The target is small ribosomal subunit protein uS17 from the Microgenomates group.

Target sequence: MKIQSGKVVSIKMSKTLVVEVVRQSIHPLYKKILRKSKKYHVHNEDPGIKLGDMVTIVKTRPLSKTKHYKVGEKL

Starting nanobody, numbered sequentially along the chain: AVQLQASGGGFVQPGGSLRLSCAASGFTLSDLWDGWFRQAPGKEREFVSAINWDGDETYYADSVKGRFTISRDNSKNTVYLQMNSLRAEDTATYYCARLNYVEVILTDPNQPGTVWGQGTQVTVSS

In silico complex, binder last:
């Protein structure tokens, strides 16, 4: 099971977090660290999760057109 | 917390092969890399190989390119190091590691972002 982690960057929407997940890679020619981020709309029913928290996200059945993930646990 | 256990070491003659395994307990986060390091007596720990979660990015120290292959099986939460054409200079304790920051691959690791497993001994001798 693929489990991603990221930072909560928005809690403004009802039952939805925006979570930013960063992927690391190494450029094969320049030997430099590359970081790319992606934002996910993540279903959440835990009112204890705050802006800036680190959380895990897990893919789930589509809850809406944009919400295919749910929160796993707060890190 | 994650715990890492390396296994599969042993004694082998030059030119021989071994396959090391690193089993992780608990969840593995797909945004982290895993790697192998080794340390011979009296020497500093050195990077050997690393792989990302998807298995589509791999990286090798120059000294092992073409002889060692890193792979993973995410259904078993396990990372492997296939070591072929072994040489006496490959003799070391081999450690697997979970890399929160891949910078450790490019610079000497001496910082807390890396989770280390217990080592397994590889001895290559006539």
């Amino acid at each position: 099971m693929k489990i991603q982690s990221g930072k909560v960057v928005s809690i403004k929407m009802s039952k939805t977090l925006v979570v930013e997940v960063v992927r690391q890679s190494i450029h094969p020619l320049y030997k430099k660290i590359l970081r790319k981020s992606k934002k996910y709309h993540v279903h959440n029913e835990d009112p204890g999760i705050k802006l800036g928290d680190m959380v895990t996200i897990v893919k789930t059945r589509p809850l809406s057109k944009t919400k295919h993930y749910k929160v796993g646990e707060k890190l | 917390a994650v715990q890492l256990q390396a296994s599969g070491g042993g004694f082998v003659q030059p030119g021989g092969s071994l396959r090391l395994s690193c089993a992780a307990s608990g969840f593995t986060l797909s945004d982290l890399w895993d790697g192998w390091f080794r340390q011979a007596p009296g020497k500093e720990r050195e990077f050997v190989s690393a792989i990302n979660w998807d298995g589509d990015e791999t990286y090798y120290a120059d000294s092992v390119k073409g002889r060692f292959t890193i792979s993973r099986d995410n259904s078993k939460n396990t990372v492997y190091l296939q070591m072929n054409s072994l040489r006496a200079e490959d003799t070391a304790t081999y450690y697997c590691a979970r890399l929160n920051y891949v910078e450790v691959i490019l610079t000497d690791p001496n910082q807390p972002g890396t989770v280390w497993g217990q080592g397994t001994q590889v001895t290559v001798s006539s």

All structures and outcomes here were computed, and none was measured.

## Design 1: D54V and E103Y

The binder's Asp54, in CDR2, formed salt bridges with target Lys2 and Arg23, while Glu103, in CDR3, paired with target Arg35 and lay against Ile33. Predicted binding by the D54V/E103Y variant fell far behind that of the incumbent, the starting nanobody. No reliable complex emerged. Removing two acids from a basic surface may have hurt, but neither edit could be blamed alone.

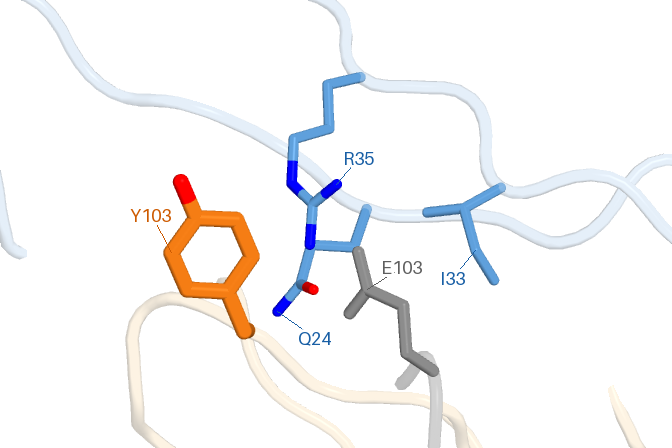
E103Y overlaid on the incumbent's pose, with the old side chain gray, the new one orange, and target Gln24, Ile33 and Arg35 blue. These views use one predicted model apiece and draw its polar contacts as dashes; the text counts only contacts that most of the models share.

## Design 2: S30E

Ser30, in CDR1, touched target Lys2 and hydrogen-bonded to the Ile3 backbone. Following S30E, predicted affinity dropped sharply relative to the incumbent. The binder could not be placed with confidence; glutamate was probably a poor fit so close to the target's main chain.

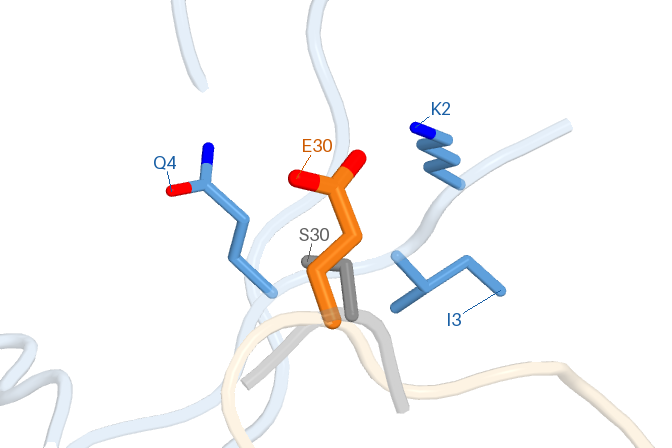
S30E beside target Lys2, Ile3 and Gln4.

## Design 3: N100T

Asn100, in CDR3, hydrogen-bonded through its backbone to target Gln24. With N100T, modelled binding went down. The pose was uncertain, but threonine branches near the main chain and may have disturbed the loop presenting that bond.

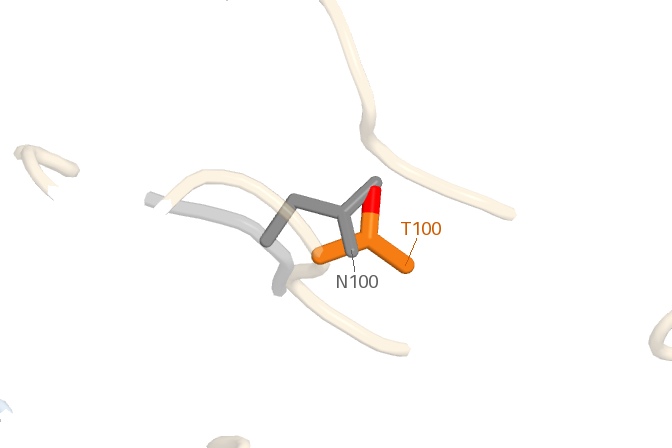
N100T overlaid on the incumbent's pose, with no target residue near enough to draw.

## Design 4: N52I and E57N

In CDR2, Asn52 only grazed target Arg23, whereas Glu57 formed a salt bridge with it and rested on Ser25. The N52I/E57N variant trailed the incumbent badly in predicted binding. Without a dependable pose, the cost of losing a charge could not be separated from that of adding a hydrophobic group.

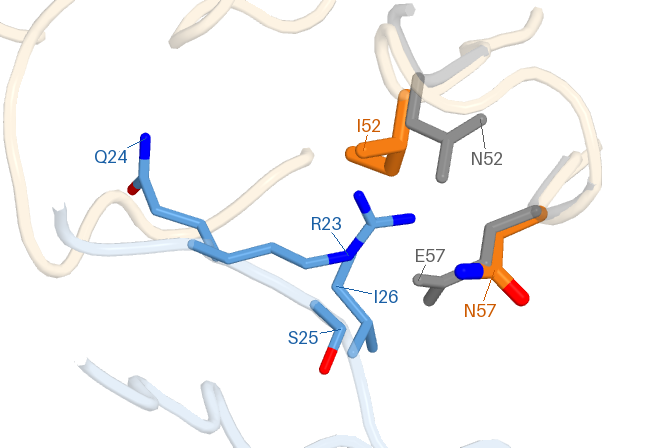
N52I and E57N overlaid on the incumbent's pose, near target Arg23, Gln24, Ser25 and Ile26.

## Design 5: D31T and W33T

CDR1 hydrogen-bonded to target Ser5 through Asp31 and to the target's Gln24 backbone through Trp33. After D31T and W33T, computed affinity was far below the incumbent's. No convincing pose was found, perhaps because the threonines could not reproduce the geometry of one or both bonds.

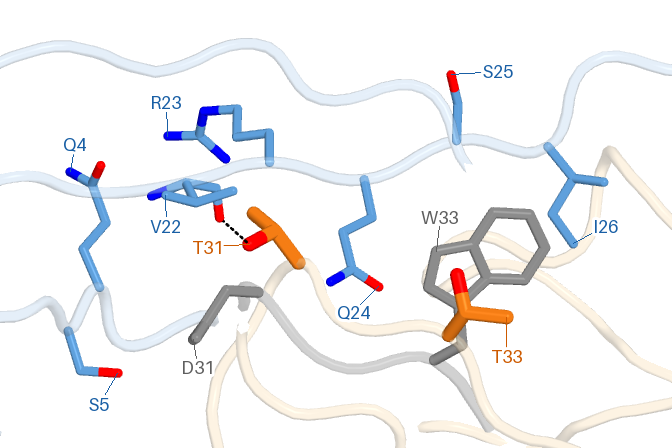
D31T and W33T with target Gln4, Ser5 and Val22 through Ile26.

## Design 6: L29V and D31S

The binder's Leu29 leaned on target Ser5, the hydrogen-bond partner of Asp31. With L29V and D31S, predicted binding went down steeply. The complex was too uncertain to read, though the two shorter side chains may have failed to reach that strand.

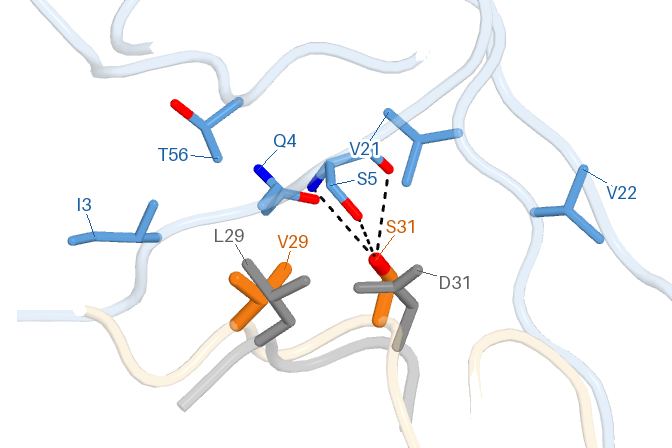
L29V and D31S near target Ile3, Gln4, Ser5 and Val21.

## Design 7: D31N and N100L

The binder's Asp31 bonded to target Ser5, and its Asn100 backbone to target Gln24. Predicted binding by the D31N/N100L variant resembled that of the incumbent, which was retained.

Leu100 kept the backbone bond. Asn31 still bonded to Ser5, added bonds to the target backbone at Ser5 and Val22, and touched Gln4 and Val21. Target Arg23 gained a bond to the binder's Ser30 backbone but lost its salt bridges to Asp54, Asp56 and Glu57. Gains and losses may have cancelled.

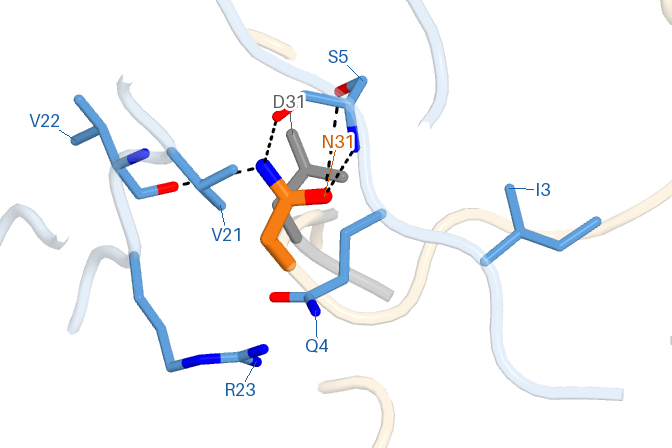
D31N among target Ile3 through Ser5 and Val21 through Arg23.

## Design 8: I105Y and L106W

In CDR3, Ile105 sat against target Ile26, and Leu106 against Lys31 and Ile33. Following I105Y and L106W, expected affinity decreased greatly from the incumbent's. There was no trustworthy pose; one or both aromatic rings may have been too bulky for this patch.

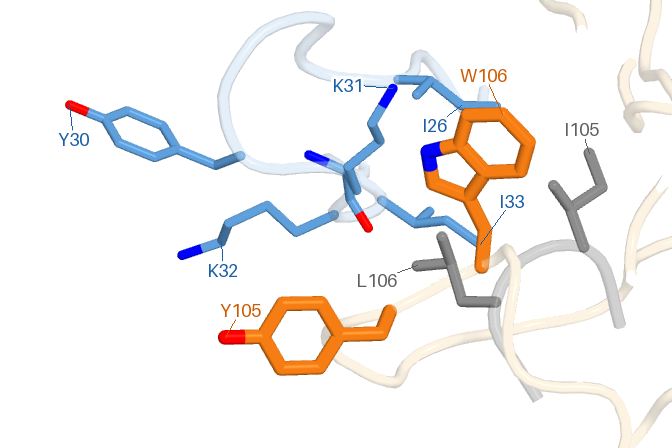
I105Y and L106W near target Ile26, Lys31 and Ile33.

## Design 9: V102L and E103N

The binder's Val102 made a backbone hydrogen bond to target Gln24 and packed against Gln24, Ile26 and Ile33. Its neighbour Glu103 touched Ile33 and paired with Arg35. With V102L and E103N, predicted binding stayed put, and neither edit was kept.

Leu102 added contact with target Ser25, while Asn103 left Ile33 and held Arg35 by only a hydrogen bond. The binder's Asp56 and Glu57 also lost their bridges to Arg23. Extra packing plausibly offset weaker electrostatics.

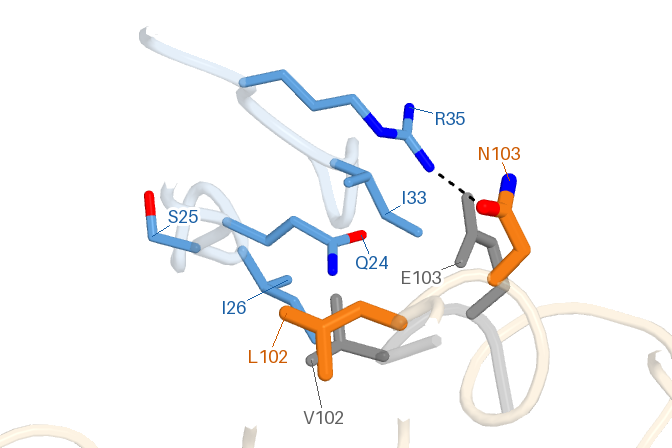
V102L and E103N with target Gln24, Ser25, Ile26, Ile33 and Arg35.

## Design 10: D31N

Here the binder's Asp31, partner of target Ser5, changed alone. Predicted binding by the D31N variant surpassed the incumbent's, and it became the new incumbent.

Asn31 hydrogen-bonded to Ser5 and to the Ser5 and Val22 backbones, packing among Gln4, Ser5, Val21 and Arg23. Unlike a carboxylate, an amide can donate hydrogen bonds, which probably suited these strands. Target Arg23 again traded its CDR2 salt bridges for the Ser30 backbone, and the binder's Leu106 reached target Ile26. By comparison, N100L had apparently erased this benefit in design 7.

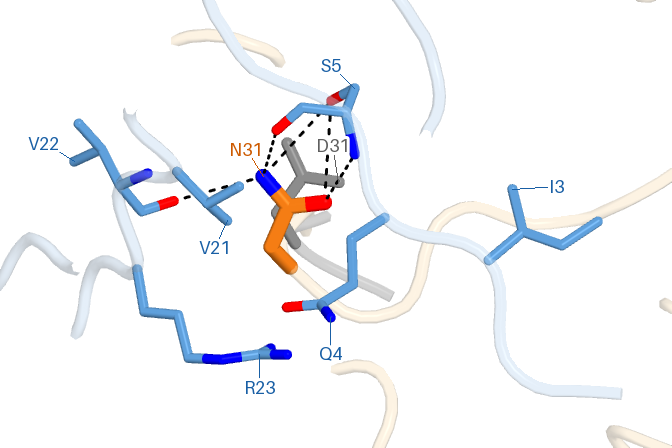
D31N with target Gln4, Ser5, Val21, Val22 and Arg23.

## Design 11: W53Y

Trp53, in CDR2, lay against target Lys2. After W53Y, computed affinity held at about the incumbent's level, and tryptophan stayed. Tyrosine made the same contact, suggesting that either aromatic face could support the lysine.

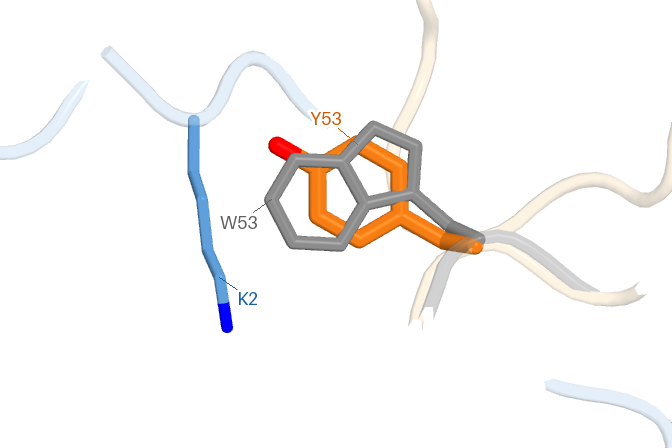
W53Y beside target Lys2.

## Design 12: V102E

The binder's Val102 nestled among target Gln24, Ile26 and Ile33. With V102E, modelled binding fell a long way. No pose was reliable, but burying a charge between two isoleucines would probably be costly.

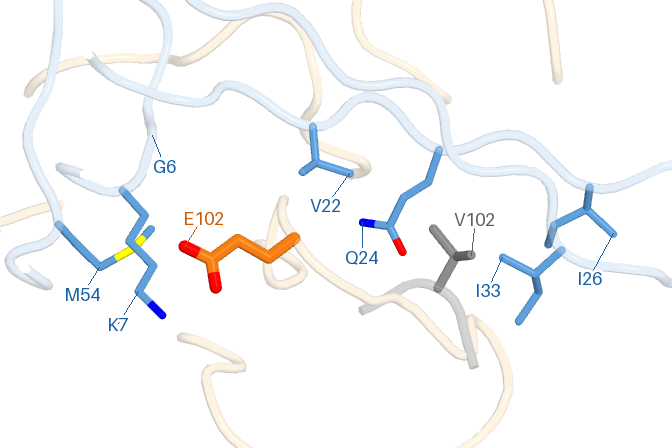
V102E overlaid on the incumbent's pose, with target residues including Gln24, Ile26 and Ile33.

## Design 13: V102L and E103D

Val102 occupied that same patch, with the binder's Glu103 touching target Ile33 and pairing with Arg35. The V102L/E103D variant exceeded the incumbent in predicted binding, and both edits were carried forward.

Leu102 again added target Ser25, and Asp103 preserved both the Ile33 contact and the salt bridge, although the binder's Ile105 came off Ile26. Fuller packing with the charge intact may explain the contrast with design 9, but the backgrounds differed and neither edit was tested alone.

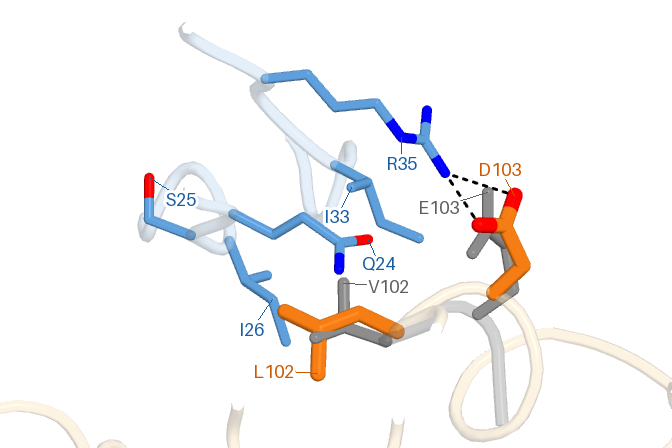
V102L and E103D with target Gln24, Ser25, Ile26, Ile33 and Arg35.

## Design 14: W33P

The binder's Trp33 hydrogen-bonded to the backbone of target Gln24. Following W33P, predicted affinity sank far below the incumbent's. Pro33 made no consistent contact and Leu102 lost target Ile33, although the binder's Tyr59 gained a bond to the Ile26 backbone. Proline lacks the indole's donor and bulk, and may also have distorted the loop.

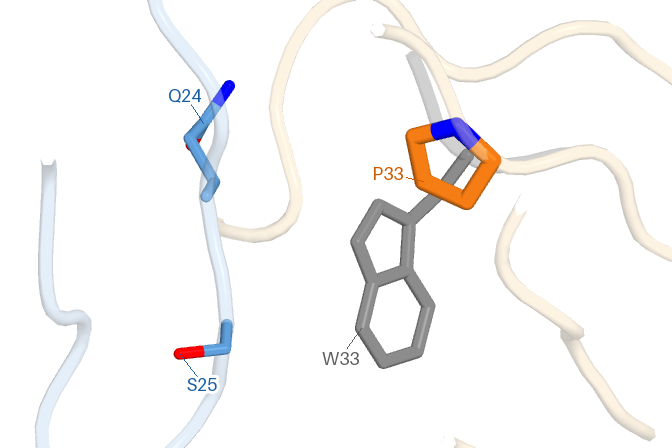
W33P near target Gln24 and Ser25.

## Design 15: S30D

The binder's Ser30 touched target Lys2, bonded through its backbone to Ile3 and Arg23, and offered its hydroxyl to the Ile3 backbone. With S30D, computed binding went down heavily.

Asp30 kept the backbone bonds and gained a salt bridge to Arg23, but the hydroxyl's bond vanished and Asn31 lost contact with target Gln4. Together with S30E, this suggested that a small donor mattered more here than complementary charge.

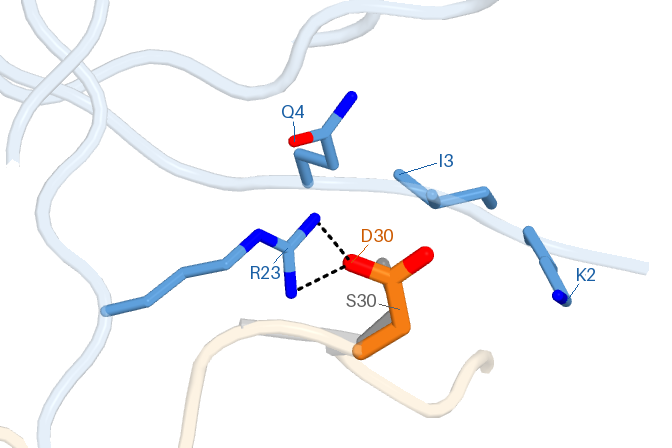
S30D with target Lys2, Ile3, Gln4 and Arg23.

## Design 16: T28F

Thr28, in CDR1, only brushed target Ile3. Predicted binding by the T28F variant bettered the incumbent's, and the edit was kept. Phe28 made equally marginal contact with Ile3, so the contacts did not explain the gain.

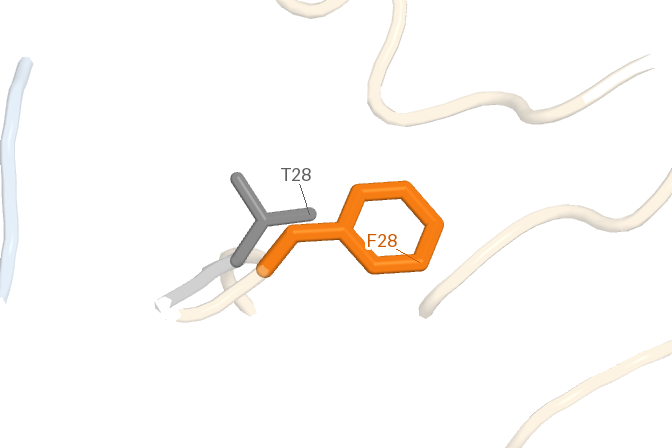
T28F, with no target residue near enough to draw.

## Design 17: L29I

The binder's Leu29 rested on target Ile3 and Ser5. After L29I, expected affinity was about unchanged, and the incumbent stood. Ile29 touched Gln4 and Ser5 instead, while Asn31 lost its bond to the Ser5 side chain. A hydrophobic residue of equal size seemed an adequate substitute.

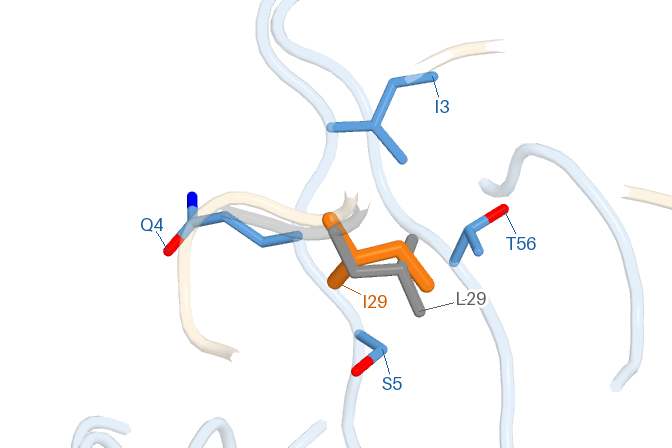
L29I near target Ile3, Gln4, Ser5 and Thr56.

## What this target wants

Design 16 ranked best overall, carrying T28F, D31N, V102L and E103D. Its interface was confidently modelled, and its predicted binding far exceeded that of the start.

Final sequence: AVQLQASGGGFVQPGGSLRLSCAASGFFLSNLWDGWFRQAPGKEREFVSAINWDGDETYYADSVKGRFTISRDNSKNTVYLQMNSLRAEDTATYYCARLNYLDVILTDPNQPGTVWGQGTQVTVSS

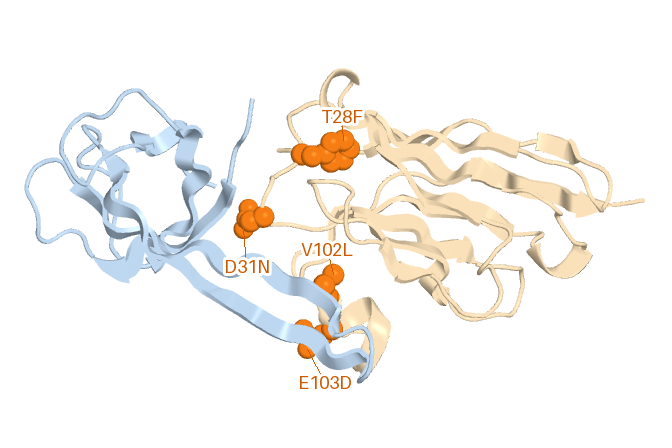
The final complex, with the target pale blue, the binder pale orange and side chains differing from the start as orange spheres.

The predictions favor a CDR1 that hydrogen-bonds to the target's main chain: a small hydroxyl at 30 for Ile3, an amide at 31 for Ser5 and Val22, and tryptophan at 33 for Gln24. They accept leucine or isoleucine at binder position 29 and tryptophan or tyrosine at 53, and prefer phenylalanine to threonine at 28 for no evident reason.

In CDR3, they favor asparagine at 100, aliphatic side chains at 102 and 106 over target Ile26 and Ile33, and an acid at 103 facing Arg35, with Leu102 and Asp103 the best pairing tried.

They disfavor acids at binder positions 30 and 102, proline at 33, and threonine or leucine at 100. Aromatics at 105 and 106 and the edits removing Asp54 or Glu57 also fared poorly, though only tested in pairs. Basic as this surface is, the predictions favor well-placed hydrogen bonds over simply adding salt bridges to Arg23.